The binder covered a largely helical surface of the regulatory protein MarR from Gemmatimonadaceae, where alanines and other nonpolar side chains lay among charged ones. The structures and binding effects described here were all computed, and experiments might show otherwise.

Target sequence: MPKRRFETPPLLAFDLLLRTALELDLQLGQALRPAEVTPAQYNVLRILRDAGRQGTACSEIAERLVRPDPDVTRLLDRLEARGFVTRARDTEDRRVVLARITPEGLAVLDKHGAAIAALHAEQFSRLDADEFDTLGALLEKLHGGDR

Starting binder: MEELKEIGRRYAERVVEIGEKYADDDDDDMDGYYEEKDELAEEFVREIEKAVEKLPEDIREAFKKLREEGGYSIDTAFFAAAYLIIKYERRKRQ

The predicted pose of the binder on its target:
């Protein structure tokens, strides 16, 4: 039972949020073992699926993952080596490199999607629908509403 | 929950089959691939809906609401169904 009088609500909230995020991500990594991709790689694939067949800029991926560009480049290198992603220069601005998900990458998402949905359902099953909405609103407010 | 897992397993098998059908095709044939995947997703969303229809009215209404708020993709259908089934089964065990 935590003693909250000596830890301000903001510090306790930070510790709980960080620990919860790390535990959820660890569970995602365990569930992704049959897919042989990391949570970061899986999230890149979801971002690219959402971007559609046109793909998206590598800098956009870095912003959405909140990761430095070199880390995203390494993630894309590994996904491209496995045939899940392609990269090509944008026809409208050749300084921009666009990443696109391949059919093989889409298959990873679709093949494992039900198991990952079940994991997320279990992770959040302790929350009622109103609590789930409240959590989303609070996190969006904390993030600044840009993502 | 066993029914939903079986739906997911069958969906995954069908996704693999579509991938094999279009293996080694050039980019010009990708419209067919995406069409078949969309049709497959719609088919399996209906399978999920049938499984949810077997549940009490309050669960069915909650599913409809989660879909309206979270989107109509197969991913959101799997999540909404799994989330509600888990809560329903916990409620029954109490």
């Amino acid at each position: 039972m935590p003693k909250r009088r000596f830890e301000t609500p903001p510090l306790l909230a930070f510790d709980l949020l960080l620990r919860t995020a790390l535990e959820l991500d660890l569970q995602l990594g365990q569930a992704l073992r049959p897919a042989e991709v990391t949570p970061a790689q899986y999230n890149v694939l979801r971002i690219l699926r959402d971007a559609g067949r046109q793909g998206t800029a590598c800098s956009e991926i870095a912003e959405r993952l909140v990761r430095p560009d070199p880390d995203v480049t390494r993630l894309l290198d590994r996904l491209e080596a496995r045939g899940f992603v392609t990269r090509a220069r944008d026809t409208e601005d050749r300084r921009v490199v666009l990443a696109r998900i391949t059919p093989e990458g889409l298959a990873v998402l679709d093949k494992h999607g039900a198991a990952i949905a079940a994991l997320h359902a279990e992770q959040f099953s302790r929350l009622d629908a109103d609590e789930f909405d409240t959590l989303g609103a609070l996190l969006e407010k904390l993030h600044g509403g840009d993502r | 929950m066993e029914e939903l897992k079986e739906i997911g397993r069958r969906y995954a098998e069908r996704v693999v089959e579509i991938g094999e059908k279009y293996a080694d095709d050039d980019d010009d044939d990708m419209d067919g691939y995406y069409e078949e995947k969309d049709e497959l997703a719609e088919e399996f969303v209906r399978e999920i809906e049938k499984a949810v229809e077997k549940l009490p009215e309050d669960i069915r209404e909650a599913f409809k609401k989660l879909r309206e708020e979270g989107g109509y993709s197969i991913d959101t259908a799997f999540f909404a169904a799994a989330y509600l089934i888990i809560k329903y089964e916990r409620r029954k065990r109490q």

The binder's first two helices met the target around R53 and from P103 to K111. Its fourth helix ran along the target from A114 to L127 and also reached R49 and F132.

The first step, I to Q at position 86, was predicted to be deleterious. In the binder's fourth helix, isoleucine had rested against target A121 and E122. Glutamine kept only A121, and binder Y83 lost its packing on target S125, suggesting that a polar amide filled this spot less well.

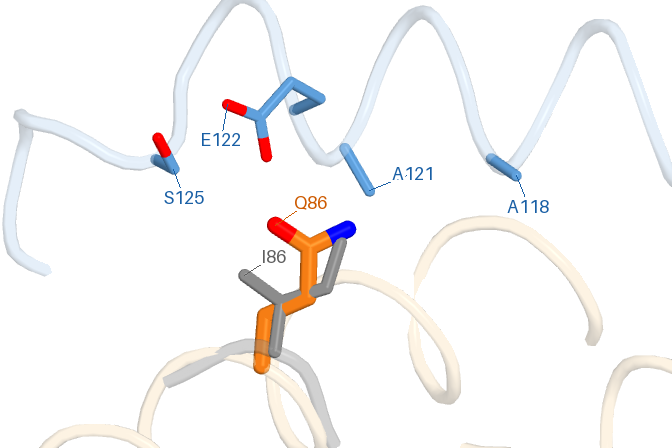
I to Q at position 86 near target A121 and E122, with the old side chain gray, the new one orange and target residues blue. Each close-up shows one of several predicted models, with close polar atoms joined by dashes; a bond that most other predictions lack is treated as absent in the text.

Changing M to D at position 30, D to K at 38 and A to Y at 80 was predicted to be neutral, and the starting design remained the running best. Aspartate gave up methionine's contact with target P103, while the other two positions had no lasting target contact before or after.

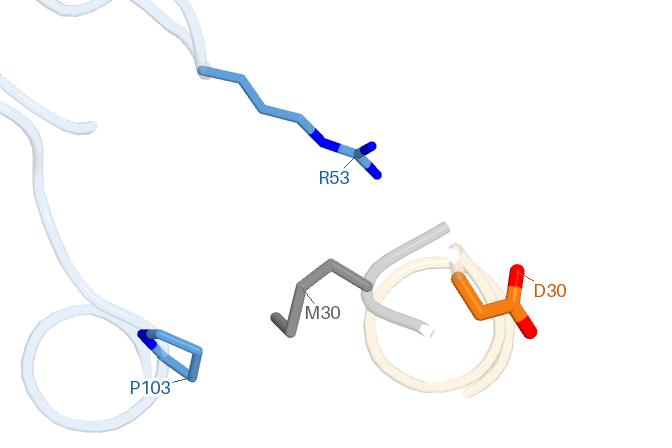
M to D at position 30, with target R53 and P103.

With K to I at position 37, D to E at 58 and I to V at 86, predicted affinity decreased sharply. Binder K37 had formed a salt bridge with target D110, I86 had lain on target A121 and E122, and D58 had no stable contact. The variant could not be placed reliably, leaving the cause open.

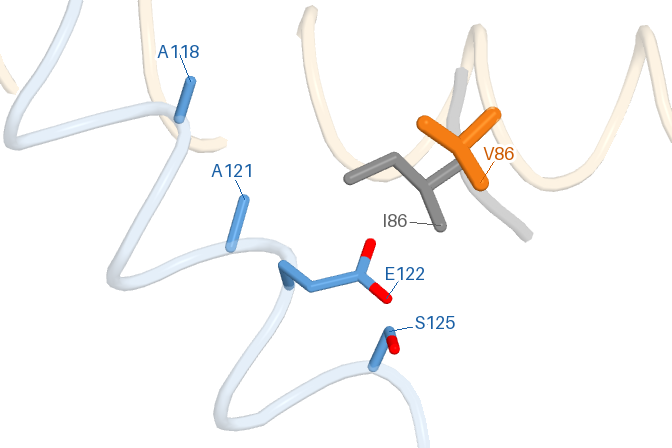
I to V at position 86, overlaid on the earlier design's pose, with target A118, A121, E122 and S125.

The next step, M to Y at position 1, F to W at 78 and Y to I at 83, underperformed badly in silico, with no dependable binding arrangement. Binder M1 had only grazed the target, but F78 had covered target A114, and Y83 had lain across target A121, F124 and S125 while hydrogen bonding to the L127 backbone. Isoleucine's side chain cannot make that bond, which may have contributed.

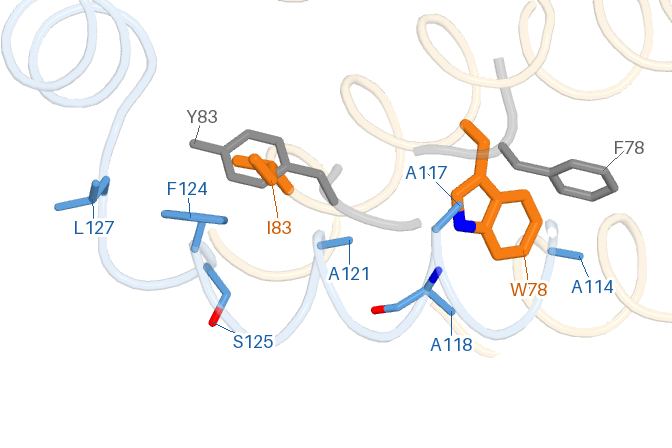
Y to I at position 83 and F to W at 78, with target residues including A114, A121 and L127.

Y to W at position 11, D to E at 75 and I to P at 86 were together predicted to be strongly deleterious. The original residues had touched target D110, paired with target R49 and packed on target A121 and E122, respectively. The new placement was uncertain, though proline, lacking a backbone NH, may have disrupted the fourth helix.

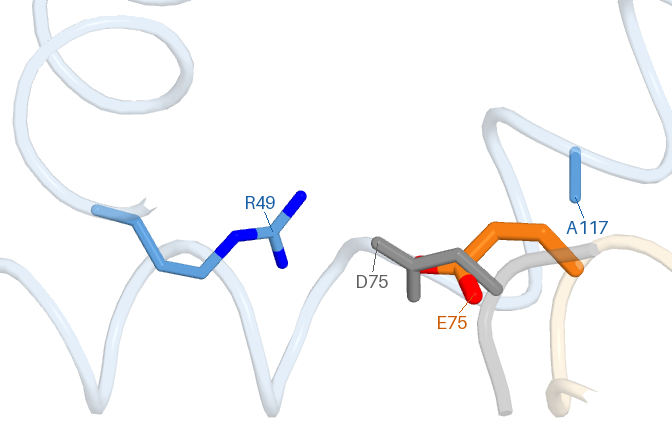
D to E at position 75, with target R49 and A117.

Changing V to W at position 16, A to M at 82 and Y to A at 83 decreased predicted affinity greatly, and no convincing complex emerged. Larger side chains went in beside target K111 and the A118 and A121 patch, while the tyrosine's ring and hydroxyl were removed. Either crowding or lost contact could have been responsible.

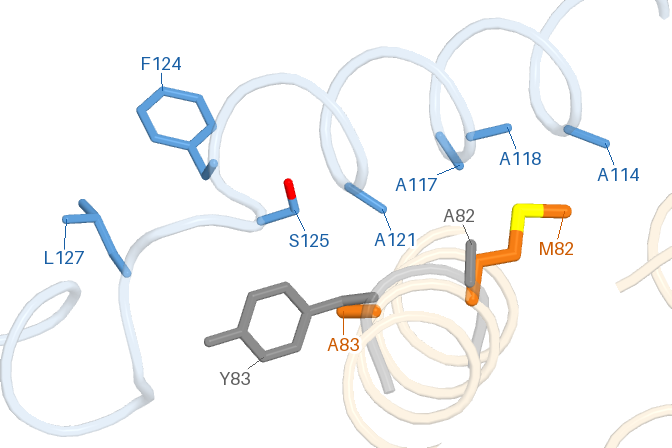
Y to A at position 83 and A to M at 82, with target residues including A118, A121 and L127.

V to S at position 15, A to K at 23 and M to L at 30 outperformed the starting design in silico and became the running best. Serine kept valine's contact with target D110 but lost A107, leucine took over methionine's place on target P103, and lysine made no persistent contact. These modest shifts did not explain the gain.

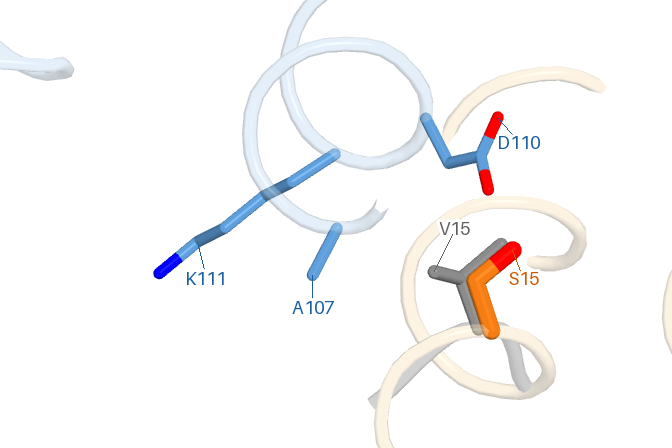
V to S at position 15, with target A107, D110 and K111.

Predicted affinity decreased with Y to V at position 11 and L to D at 30. Tyrosine had packed against target D110 and hydrogen bonded to it, whereas valine scarcely reached it. Aspartate lost target P103. Since aspartate at 30 had been tolerated in different company, the tyrosine was a plausible, though unproven, source of the loss.

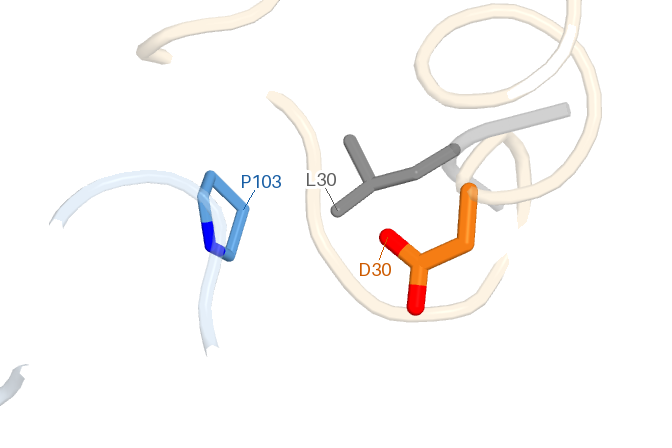
L to D at position 30, with target P103.

F to A at position 79, on its own, underperformed in silico. The ring had fitted against target H120, A121 and F132, while alanine merely brushed A117. New contacts elsewhere, including binder A82 on target A117, apparently could not replace this aromatic packing.

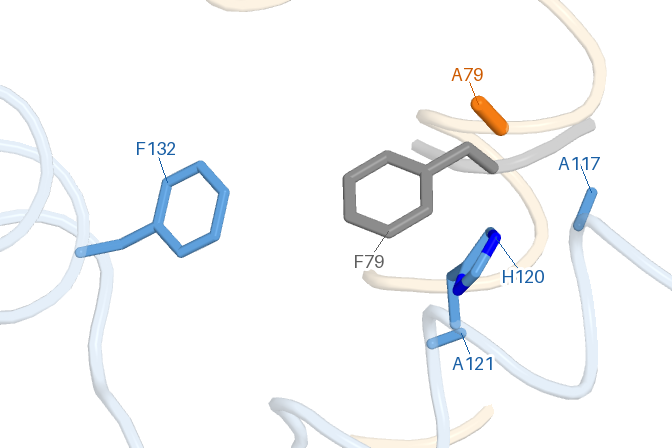
F to A at position 79, with target A117, H120, A121 and F132.

A step combining D to E at position 58, Y to M at 83 and K to R at 87 was predicted to be deleterious. Position 58 stayed clear of the target. Methionine packed on target A121 and F132 but lacked tyrosine's hydrogen bonds to the L127 and A129 backbone. Arginine lay against target A129, without lysine's bonds to the S125 and L127 backbone or its salt bridge to D128. Packing alone seemed a poor substitute along this loop.

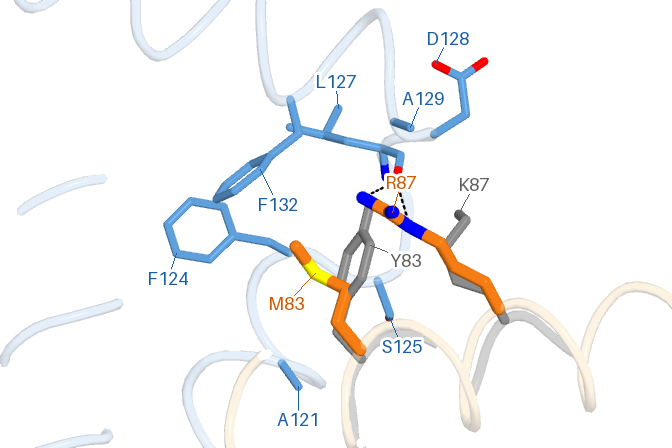
Y to M at position 83 and K to R at 87, with target residues including S125, L127, D128 and F132.

E to A at position 36 with I to V at 86 lowered predicted affinity. Neither residue at 36 engaged the target. The shorter valine retained target E122 and S125 but lost A121, and binder Y83 lost its bond to the target A129 backbone, so isoleucine's extra carbon may have mattered.

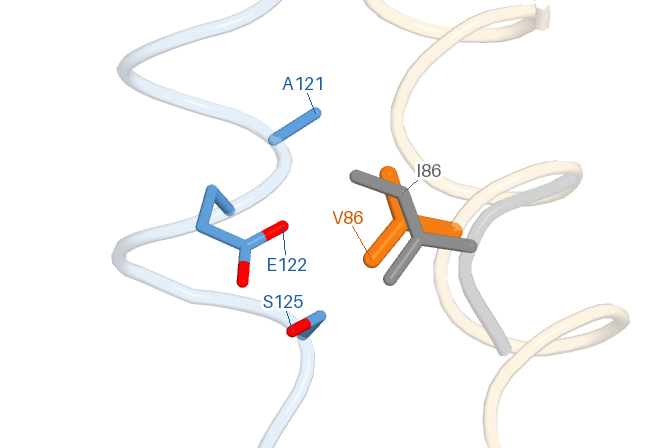
I to V at position 86, with target A121, E122 and S125.

Y to Q at position 34 and F to K at 79 underperformed by a wide margin in silico, leaving the binder's position unresolved. Tyrosine had packed on target R53 and L106. Both rings were now gone, and a charge was probably ill suited to the largely nonpolar site beside target F132.

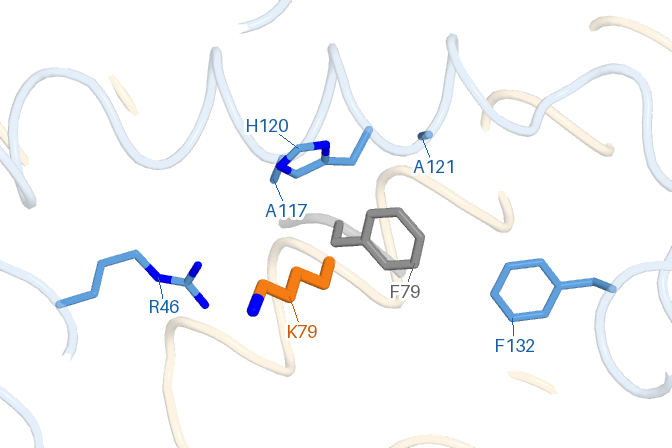
F to K at position 79, with target residues including H120, A121 and F132.

After F to N at position 78, Y to W at 83 and R to K at 90, predicted affinity decreased. Asparagine only skimmed target A114, which phenylalanine had covered. Tryptophan traded tyrosine's backbone bonds for one to target F124. Lysine kept arginine's hydrogen bond to target S125 but not its salt bridge to E122. Any of these could have contributed.

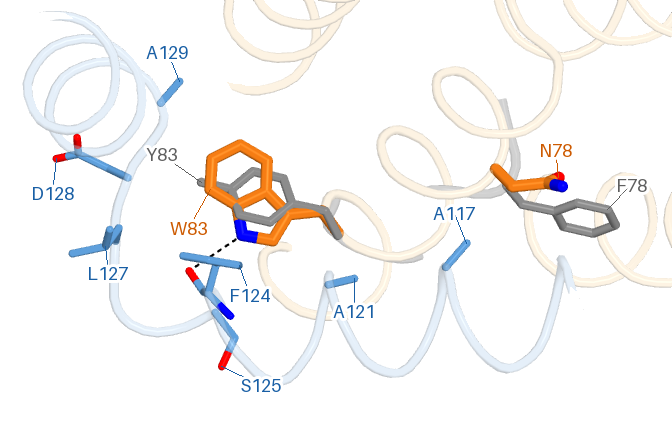
Y to W at position 83 and F to N at 78, with target residues including A117, A121 and F124.

G to L at position 8 was predicted to be beneficial and gave a new running best. Glycine had just reached target A114, and leucine held no consistent target contact, so the benefit was probably indirect. Leucine favors a helix more than glycine does and may have steadied the first one. Binder Y33 also moved from target P103 to pack on and hydrogen bond with D110.

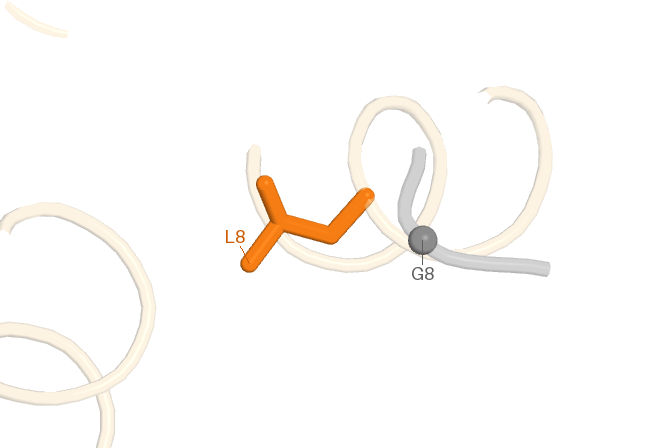
G to L at position 8, with the old binder overlaid on the new pose and no target residue near enough to draw.

Y to F at position 22, D to L at 26 and K to H at 87 produced a large decrease in predicted affinity. Position 22 lost a glancing contact with target P103, while the new leucine packed there. Histidine kept the bond to the target S125 backbone but lost L127 and the D128 salt bridge, perhaps because it is shorter and mostly uncharged.

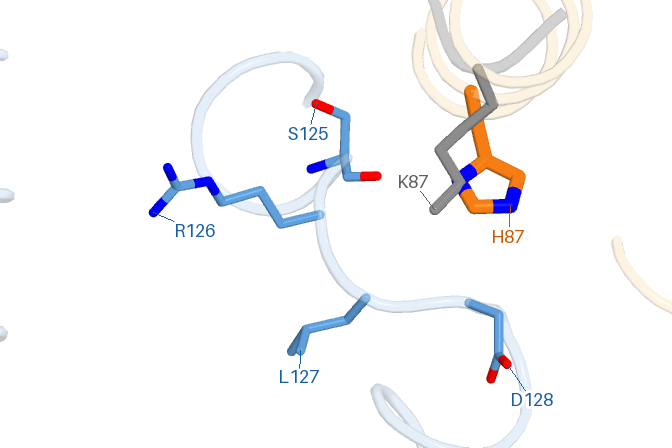
K to H at position 87, with target S125, R126, L127 and D128.

Alone, K to E at position 87 was predicted to be deleterious. Lysine's backbone bonds and salt bridge gave way to faint contact with the loop. A carboxylate cannot donate hydrogen bonds to carbonyls and would be expected to repel target D128.

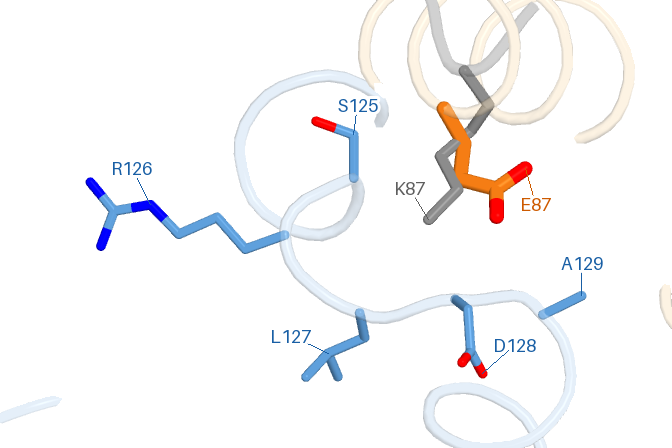
K to E at position 87, with target S125 through A129.

Y to M at position 33 underperformed severely in silico. In the binder's second helix, tyrosine had packed on target L106 and D110 and hydrogen bonded to the latter, whereas methionine settled on P103. Binder S15 gained a bond to target D110, but this apparently could not make up for the ring and hydroxyl.

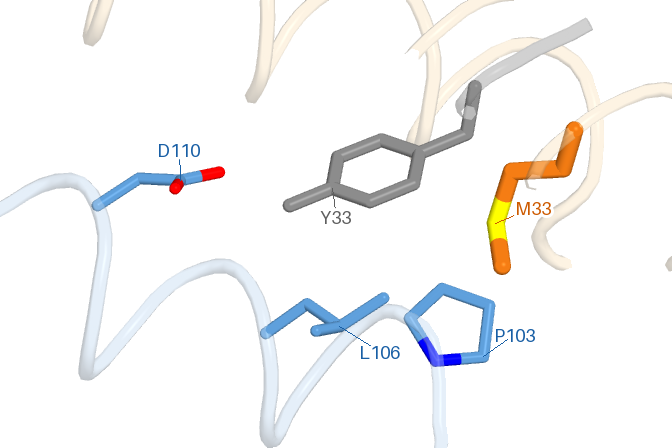
Y to M at position 33, with target P103, L106 and D110.

With V to R at position 16 and K to I at 37, predicted affinity increased, and both changes were kept. Arginine packed on target K111 as valine had, and isoleucine surrendered the salt bridge to target D110. Binder Y34 gained packing and a backbone hydrogen bond at target R49, and binder A82 settled on target A118. That adjustment may explain the gain, though neither change was tested alone.

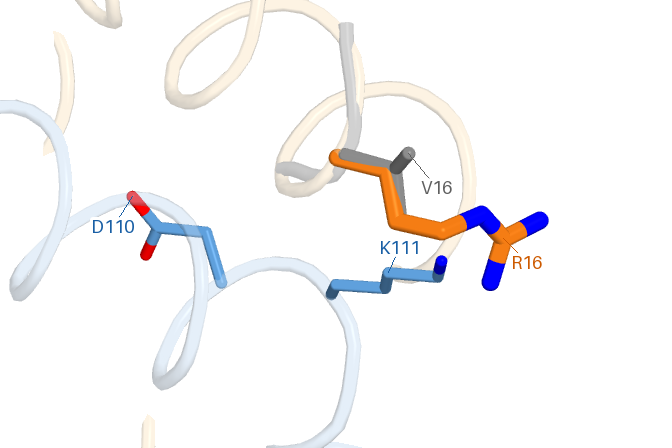
V to R at position 16, with target D110 and K111.

This was the best design overall, and it far outperformed the start in silico, with a confidently modelled interface. It carried L8, S15, R16, K23, L30 and I37, and its K23 now lay against target E104 and A107.

Final binder: MEELKEILRRYAERSREIGEKYKDDDDDDLDGYYEEIDELAEEFVREIEKAVEKLPEDIREAFKKLREEGGYSIDTAFFAAAYLIIKYERRKRQ

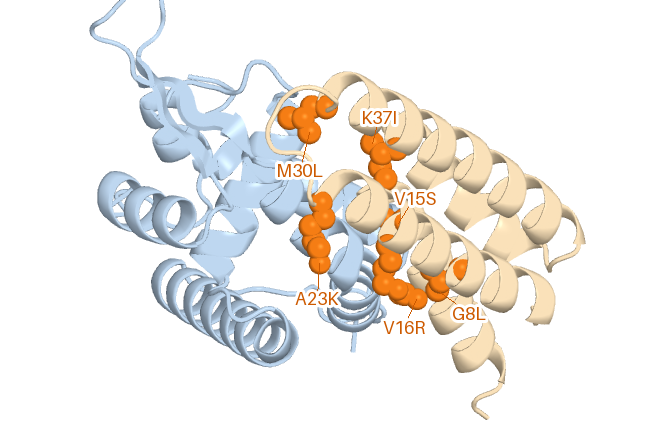
The final complex, with the target pale blue, the binder pale orange and the changed side chains as orange spheres.

Taken singly, the changes showed that the predictions favored tyrosine at binder position 33 for target L106 and D110, phenylalanine at 79 for target H120, A121 and F132, isoleucine at 86 over target A121, lysine at 87 for the loop around target D128, and leucine over glycine at 8. Combined changes gave weaker support for binder Y11, Y34, F78, Y83 and R90, and for D75 opposite target R49. The salt bridge from binder position 37 was dispensable, at least alongside R16. The predictions argued against shrinking the aromatic contacts, putting polar side chains at 79 or 86, placing an acid at 87, or giving up hydrogen bonds to the target's loop backbone for packing alone.